Q: The target is the Arp2/3 complex 34 kDa subunit from Xylariales, or possibly one domain of it, and the binder is a 69-residue minibinder.

Target: MVLRDEIYGNDLSIRFKHGNHTIFLFVDPLKPFSDTAEELLEILKERYPDGLTTSAIPPKKTALPSDASRIEFAVLKDKLDPSKGWKPLNIVQGEDTPASKDIKDNSMIAFAIQPEDGDGDKEAAFEVDFPGYEDDYPEDAE

Starting design: SIYEVTIRAPYKGGERVTIIRLLPGEKLVIRLPSKGKNLTFTFTMPEDDPKEKDPGKIKPIVITIVLNN

Modelled complex:
């Protein structure tokens, strides 16, 4: 990706994941992540006003935040081994962009909802139901 | 048992291809791009596994396409 030229139709395709949800968006890599979080929340409020399914087994739901600033994002620590967990992107709101965080086309990004008031613990729990190993691998047909 | 959605988007000089795999019970929302890109969606259903699927056990997938104004 040529980052400084993305305005000419090179938006990033990003899969945003939480629990059993995937939200596929095209994002401008040069706009703040806060804009992406606002768009994501708009979609979530429209489609899932009663909250998100964070886990089906055991059942766990997460209420939508009142403000997009409570949405946190992470990438896999190791794309080849999702069991190693997620690395938070630590977005500085209004400043960091997908480009500044080196987000590539076709990336998978987890999102989580920061606990209300987010006081002493800034760490959000990223929970994603994977169908398995294959989101970033070449798919072998059976 | 895996559903696939292939998304083809125009790209300078070709196409970008994204394959999203879904297990039963998963939910997918696709927001169309605001810049009027033509997208092609190909839905690949699992080949009939005609005797494996228990009707009481089948979990649907949900795919939602959100249009821009």
């Amino acid at each position: 990706m040529v980052l400084r030229d993305e305005i000419y139709g090179n938006d990033l395709s990003i899969r945003f994941k939480h629990g059993n949800h995937t939200i596929f968006l095209f994002v401008d890599p040069l706009k703040p992540f806060s804009d992406t979080a606002e768009e994501l929340l708009e979609i979530l409020k429209e489609r899932y006003p009663d909250g998100l399914t964070t886990s089906a087994i055991p059942p766990k739901k997460t209420a939508l935040p009142s403000d997009a600033s409570r949405i946190e994002f992470a990438v896999l620590k190791d794309k080849l081994d999702p069991s190693k967990g997620w690395k938070p992107l630590n977005i500085v709101q209004g400043e960091d962009t997908p480009a500044s965080k080196d987000i590539k086309d076709n990336s998978m990004i987890a999102f989580a909802i920061q606990p209300e008031d987010g006081d002493g613990d800034k760490e959000a729990a990223f929970e994603v139901d994977f169908p398995g190993y294959e989101d970033d691998y070449p798919e072998d047909a059976e | 048992s895996i559903y696939e959605v292939t998304i083809r988007a125009p790209y300078k000089g070709g196409e970008r291809v994204t394959i999203i795999r879904l297990l039963p019970g998963e939910k997918l929302v696709i927001r169309l791009p605001s810049k009027g890109k033509n997208l092609t969606f190909t839905f690949t259903m699992p080949e009939d596994d005609p005797k494996e699927k228990d009707p009481g056990k089948i979990k649907p997938i949900v795919i939602t396409i959100v249009l821009n104004n």

How does the starting design sit?

A: Its third strand pairs with a target strand, with binder Lys27, Val29 and Arg31 making backbone hydrogen bonds to target Asn20, Thr22 and Phe24. Its first two strands help cover target Phe24 and Phe26, and binder Arg16 forms a salt bridge with target Asp105. All structures and binding outcomes here are computed predictions, not laboratory measurements.

Q: Call the best design so far the parent sequence. What comes of giving it methionine in place of Lys27 and valine in place of Ile30?

A: Predicted binding is about the same, so neither edit is kept. Met27 preserves the third strand's backbone bonds, while its side chain rests against target His21 instead of Tyr48. Val30 touches target Phe24, as the isoleucine does.

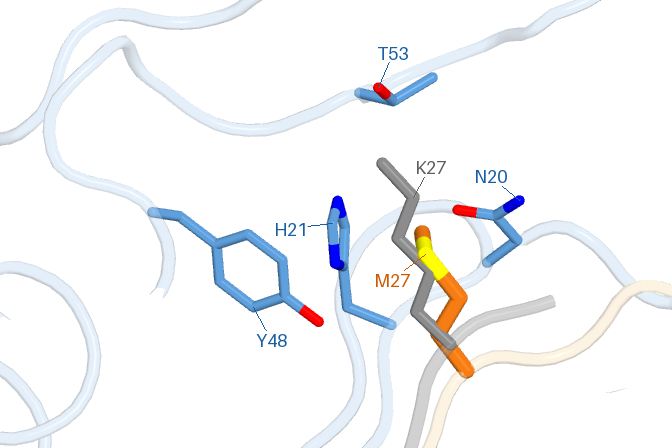
Methionine (orange) in place of Lys27 (gray), with target Asn20, His21, Tyr48 and Thr53 in blue. Each close-up shows one of several predicted models, with close polar atoms joined by dashes; only those that persist from model to model count as bonds in the text.

Q: What about phenylalanine in place of Tyr11, with valine in place of Leu32?

A: The modelled interface improves, and this becomes the parent sequence. On the first strand, Tyr11 has no lasting contact, whereas Phe11 lies against target loop residues Tyr8 and Gly9. Position 32, on the third strand, lacks a steady partner either way. Binder Ala9, Glu26 and Lys35 also gain contacts with target Ile7, Thr22 and Asp5, respectively. Neither edit can be credited separately.

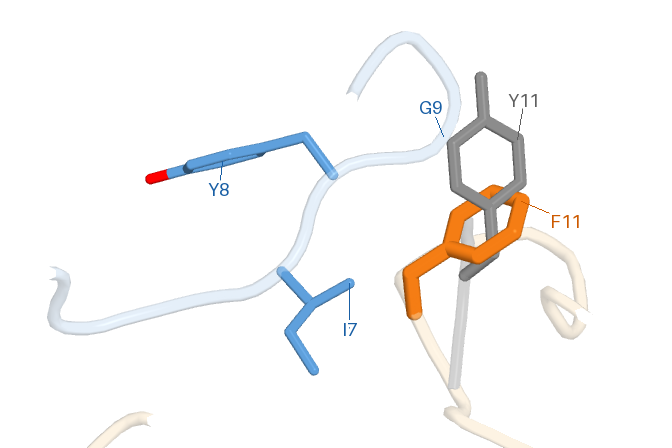
Phenylalanine in place of Tyr11 near target Ile7, Tyr8 and Gly9, with the old binder laid onto the new pose.

Q: And tyrosine in place of Ile20, on the second strand?

A: Predicted binding hardly moves, and isoleucine stays. Either side chain meets target Arg15 and Phe24. Binder Thr18 and Ile19 now reach target Asn106, but Lys35 loses its salt bridge to target Asp5, so gains and losses may cancel.

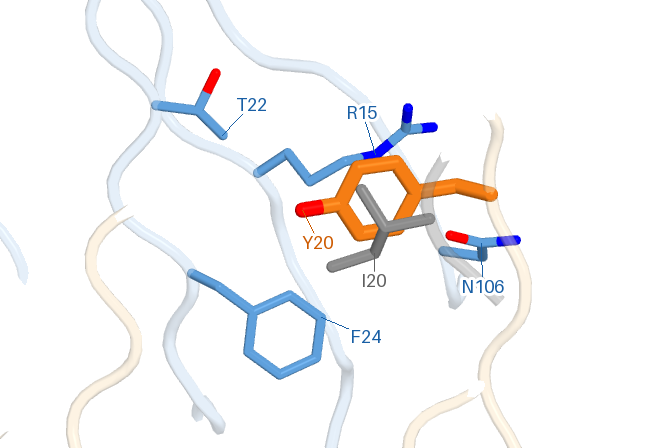
Tyrosine in place of Ile20, with target Arg15, Thr22, Phe24 and Asn106.

Q: What does methionine in place of Thr18 do, on that same strand?

A: Predicted binding is stronger, and the edit is carried forward. Threonine hydrogen-bonds to target Ser13 and touches Phe24, while methionine lies across both target Phe24 and Phe26. A long, flexible, nonpolar side chain probably suits these aromatic rings well enough to outweigh the lost hydrogen bond.

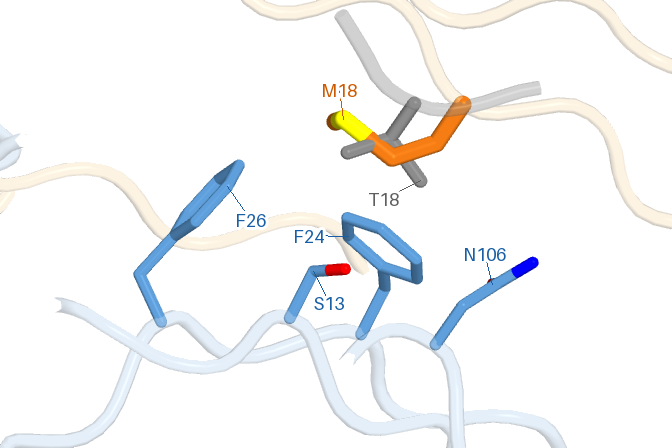
Methionine in place of Thr18, with target Ser13, Phe24, Phe26 and Asn106.

Q: How does tyrosine in place of Phe11 fare, restoring the original residue?

A: It is computed to be neutral, so Phe11 remains. Both rings contact target Ile7 and Gly9, and the hydroxyl appears to matter little here.

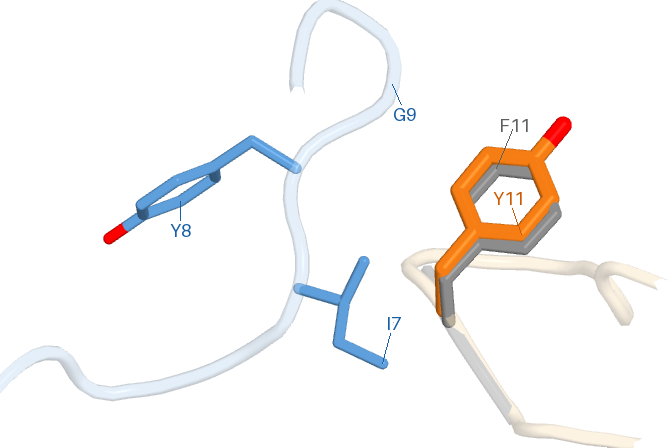
Tyrosine in place of Phe11, beside target Ile7, Tyr8 and Gly9.

Q: What about leucine in place of Met18 together with histidine in place of Lys27?

A: Predicted binding is far weaker, and both are dropped. In the parent sequence, Met18 covers the target's Phe24 and Phe26, while Lys27 leans on target Tyr48 and hydrogen-bonds to Thr53. This design cannot be placed reliably on the target, so its contacts cannot show which edit is responsible.

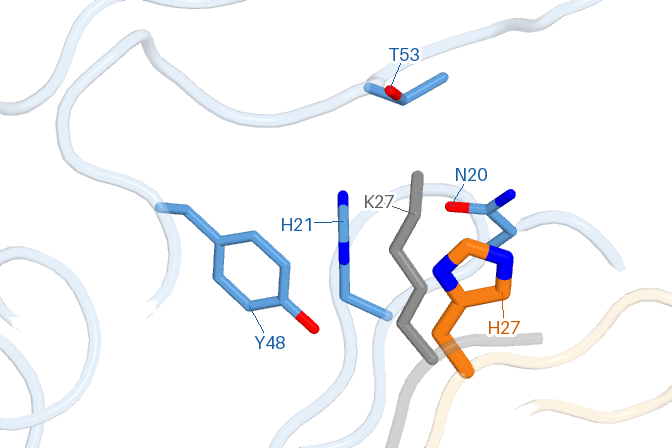
Histidine in place of Lys27, with target Asn20, His21, Tyr48 and Thr53.

Q: And threonine in place of Ile19, with asparagine in place of Gly56?

A: The modelled interface is no better or worse, and the parent sequence stands. Either residue at second-strand position 19 only grazes target Asn106. In a binder loop, Asn56 brushes target Glu134 and Asp135, adding little to a glycine with no steady partner.

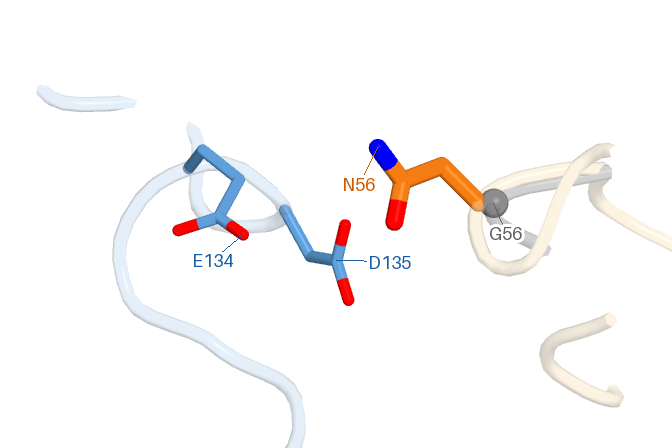
Asparagine in place of Gly56, with target Glu134 and Asp135.

Q: What does asparagine in place of Gly56 do alone?

A: Predicted binding is essentially unchanged, so glycine stays. Neither residue holds a contact with the target. Binder Arg16 gains a hydrogen bond to the backbone of target Tyr8, without evident benefit.

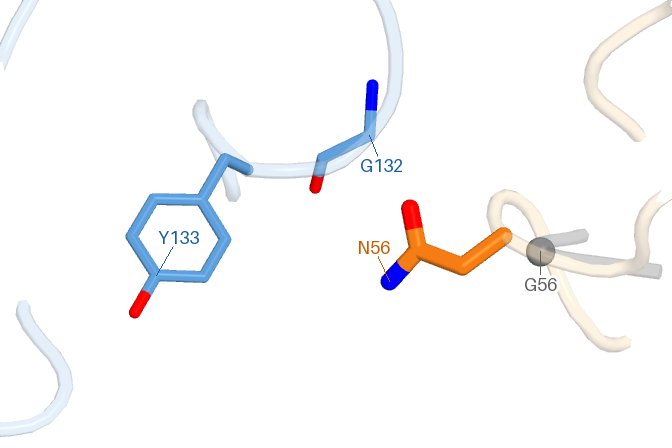
Asparagine in place of Gly56, with target Gly132 and Tyr133.

Q: How about phenylalanine in place of Glu4 and leucine in place of Glu26?

A: The pair is computed to be highly unfavorable and is discarded. Glu4, on the first strand, has no regular partner, but third-strand Glu26 makes a salt bridge to target Lys17 and a hydrogen bond to Thr22. Leucine's side chain can make neither. That is a plausible cause, though the edits come together and the new binding arrangement is uncertain.

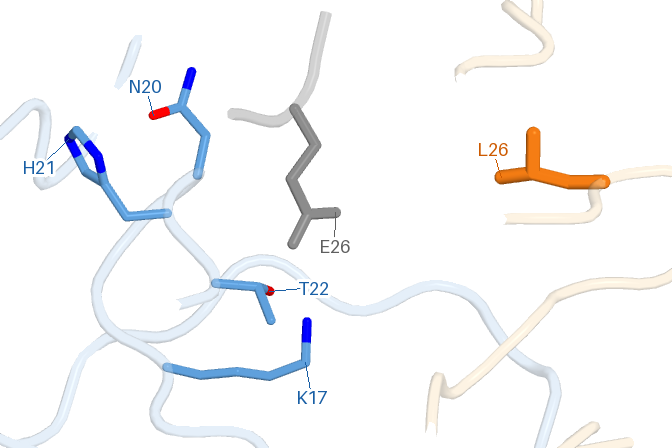
Leucine in place of Glu26, laid onto the earlier design's pose, with target Lys17, Asn20, His21 and Thr22.

Q: What happens with phenylalanine in place of Val32?

A: Predicted binding stays level, and valine is retained. In this parent sequence it already touches target Ile7 and Phe26, and the larger ring finds the same partners.

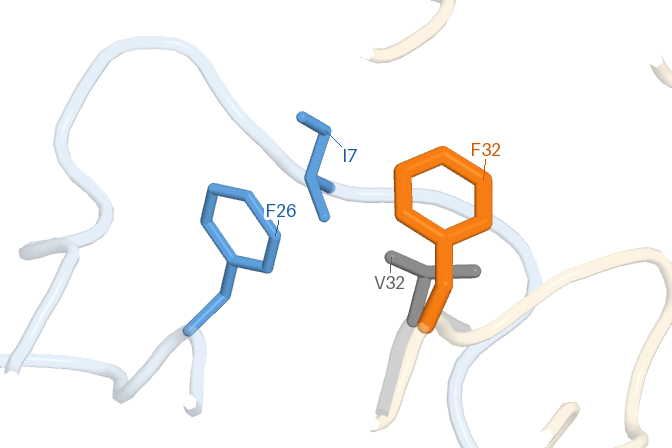
Phenylalanine in place of Val32, with target Ile7 and Phe26.

Q: And lysine in place of Glu4, with leucine in place of Val29?

A: The modelled interface deteriorates sharply, so neither is kept. Position 4 still has no steady contact. Leu29 retains valine's backbone bonds and its contacts with target Ile23, Ile43 and Tyr48, and adds Arg47. However, binder Leu22, Leu23 and Glu26 lose packing against target Thr22, Asp129 and Asn20, respectively. The extra bulk may shift the binder, but the charge reversal could also contribute.

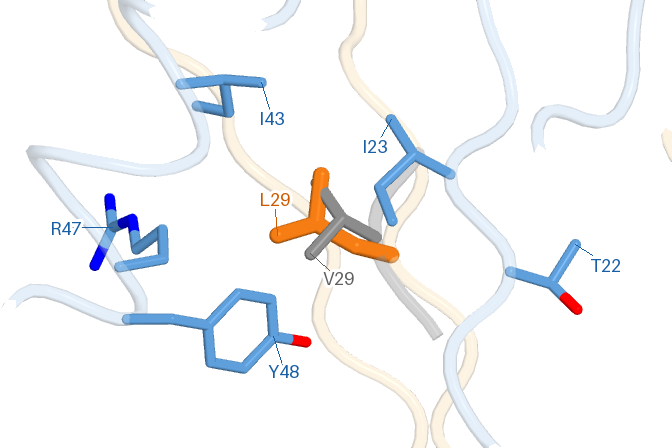
Leucine in place of Val29, with target Thr22, Ile23, Ile43, Arg47 and Tyr48.

Q: What about threonine in place of Lys27?

A: Predicted binding is much weaker, and lysine stays. The strand pairing survives, and threonine even adds hydrogen bonds to target Asn20, His21 and Tyr48. It gives up lysine's packing against target Tyr48 and the bond to Thr53. Since methionine is tolerated in an earlier design, a long, flexible side chain may matter more here than charge or added hydrogen bonds.

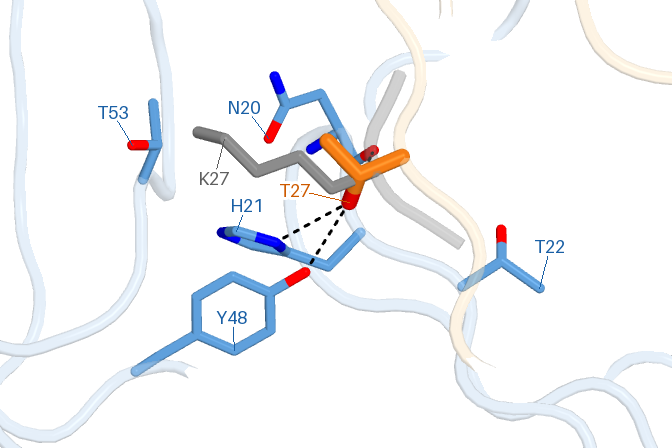
Threonine in place of Lys27, with target Asn20, His21, Tyr48 and Thr53.

Q: How does asparagine in place of Arg16 fare, on the second strand?

A: It is computed to be unfavorable and is left out. Arginine pairs with target Asp105, hydrogen-bonds to the backbone of Asp11 and rests on Phe26. Asparagine loses all of this, presumably because it is short and uncharged. Binder Met18 also comes off target Phe26 and touches Asn106.

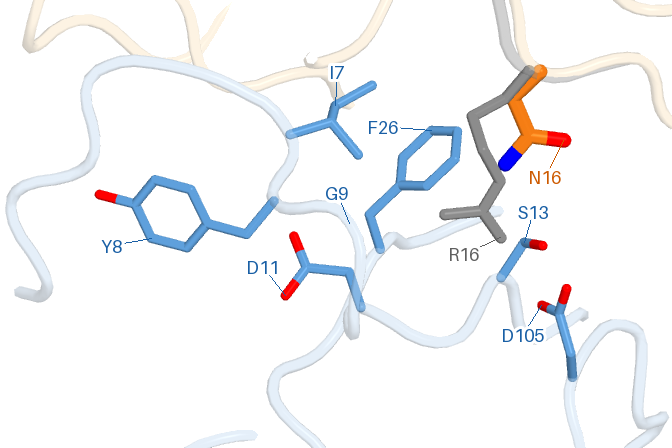
Asparagine in place of Arg16, with target residues including Asp11, Phe26 and Asp105.

Q: What of valine in place of Ala9, with tyrosine in place of Phe11?

A: Predicted binding is stronger, and both enter the parent sequence. Ala9 touches only target Phe26, while valine reaches target Ile7 too. Tyr11 keeps the contacts with target Ile7 and Gly9 and adds Tyr8. Because tyrosine alone is neutral in the same parent sequence, valine probably drives the gain by filling space beside the first strand, though the two may cooperate.

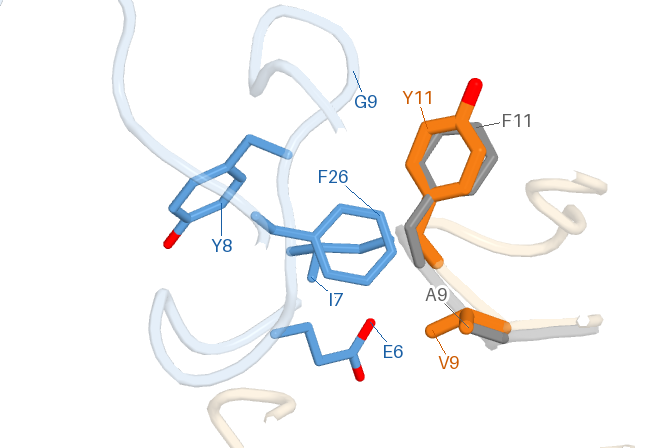
Valine in place of Ala9 and tyrosine in place of Phe11, with target Ile7, Tyr8, Gly9 and Phe26.

Q: And tyrosine in place of Ile20, with asparagine in place of Ser34?

A: The modelled interface deteriorates, and the pair is dropped. Tyr20 keeps the contact with target Arg15 and adds Phe24, but binder Ile7 loses that ring, and binder Arg16 and Met18 each lose some packing. Third-strand position 34 only skims the target around Asp5 either way. Tyr20 alone is neutral in an earlier parent sequence, so the cause could be Asn34 or the changed surroundings.

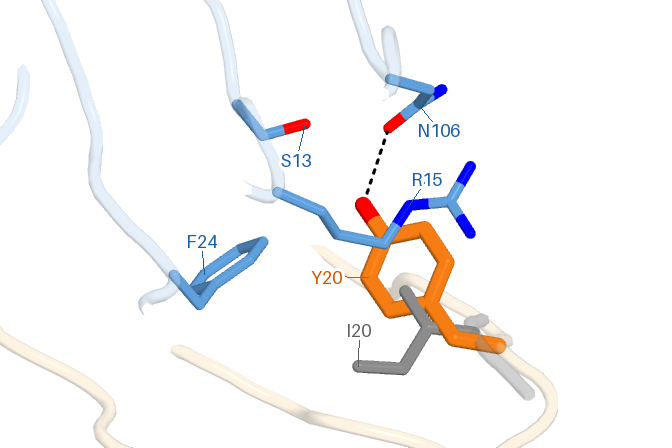
Tyrosine in place of Ile20, with target Ser13, Arg15, Phe24 and Asn106.

Q: What does asparagine in place of Gly56 do in the present parent sequence?

A: There is no appreciable change in predicted binding, and glycine remains. Unlike glycine, asparagine touches and hydrogen-bonds to target Tyr133, but that contact brings no computed advantage.

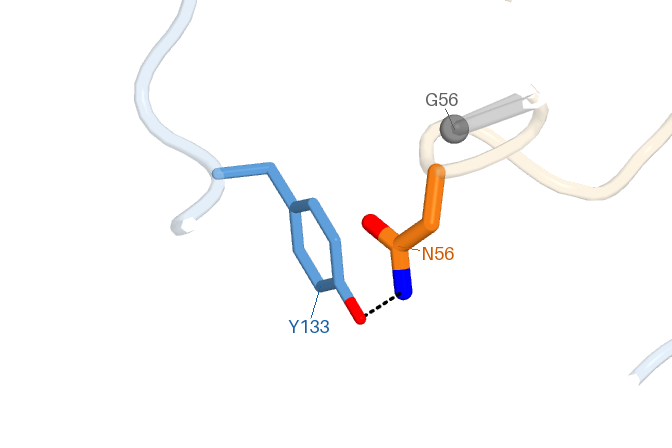
Asparagine in place of Gly56, with target Tyr133.

Q: How about tyrosine in place of Lys27 and aspartate in place of Thr42?

A: Together they are computed to be strongly unfavorable, and neither is kept. Tyr27 maintains the strand pairing but lies against target Asn20 and His21, leaving Tyr48. On the fourth strand, Asp42 loses threonine's hydrogen bond to target Arg47 and forms no salt bridge despite its opposite charge. Either loss could matter.

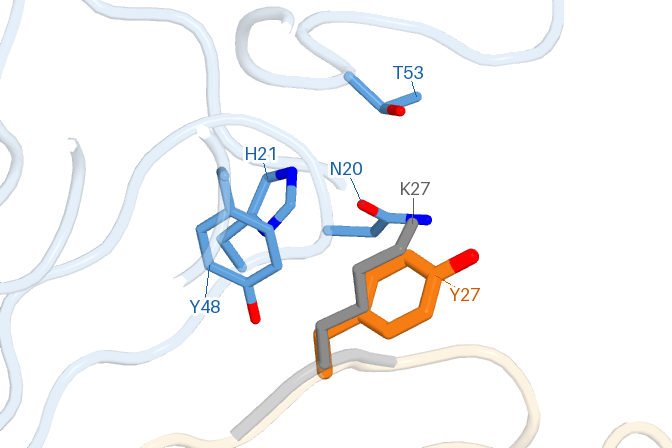
Tyrosine in place of Lys27, with target Asn20, His21, Tyr48 and Thr53.

Q: Which design is best overall?

A: The one with valine in place of Ala9, methionine in place of Thr18 and valine in place of Leu32, with position 11 back at tyrosine. Its predicted binding is far stronger than the starting design's, and its interface is modelled with confidence.

Final design: SIYEVTIRVPYKGGERVMIIRLLPGEKLVIRVPSKGKNLTFTFTMPEDDPKEKDPGKIKPIVITIVLNN

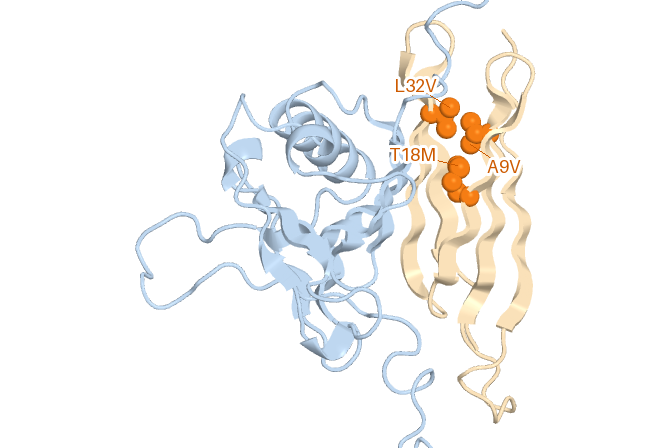
The final complex, with the target pale blue, the binder pale orange and side chains that differ from the start as orange spheres.

Q: What does this target want from a binder?

A: The predictions favor strand pairing through binder positions 27, 29 and 31, alongside nonpolar cover for target Ile7, Phe24 and Phe26. Methionine at binder position 18 and probably valine at 9 improve that cover. Position 11 accepts phenylalanine or tyrosine, and 32 accepts valine or phenylalanine.

Around this core, they favor arginine at 16 to reach target Asp105 and a long, flexible side chain at 27. Binder Glu26, facing target Lys17, compact Val29 and Thr42, facing target Arg47, also seem worth preserving, although that evidence comes from paired edits.

They argue against short polar replacements at 16 or 27 and, less certainly, rings at 27 or extra bulk at 29. Enlarging position 20 to tyrosine or putting asparagine at loop position 56 offers no predicted gain.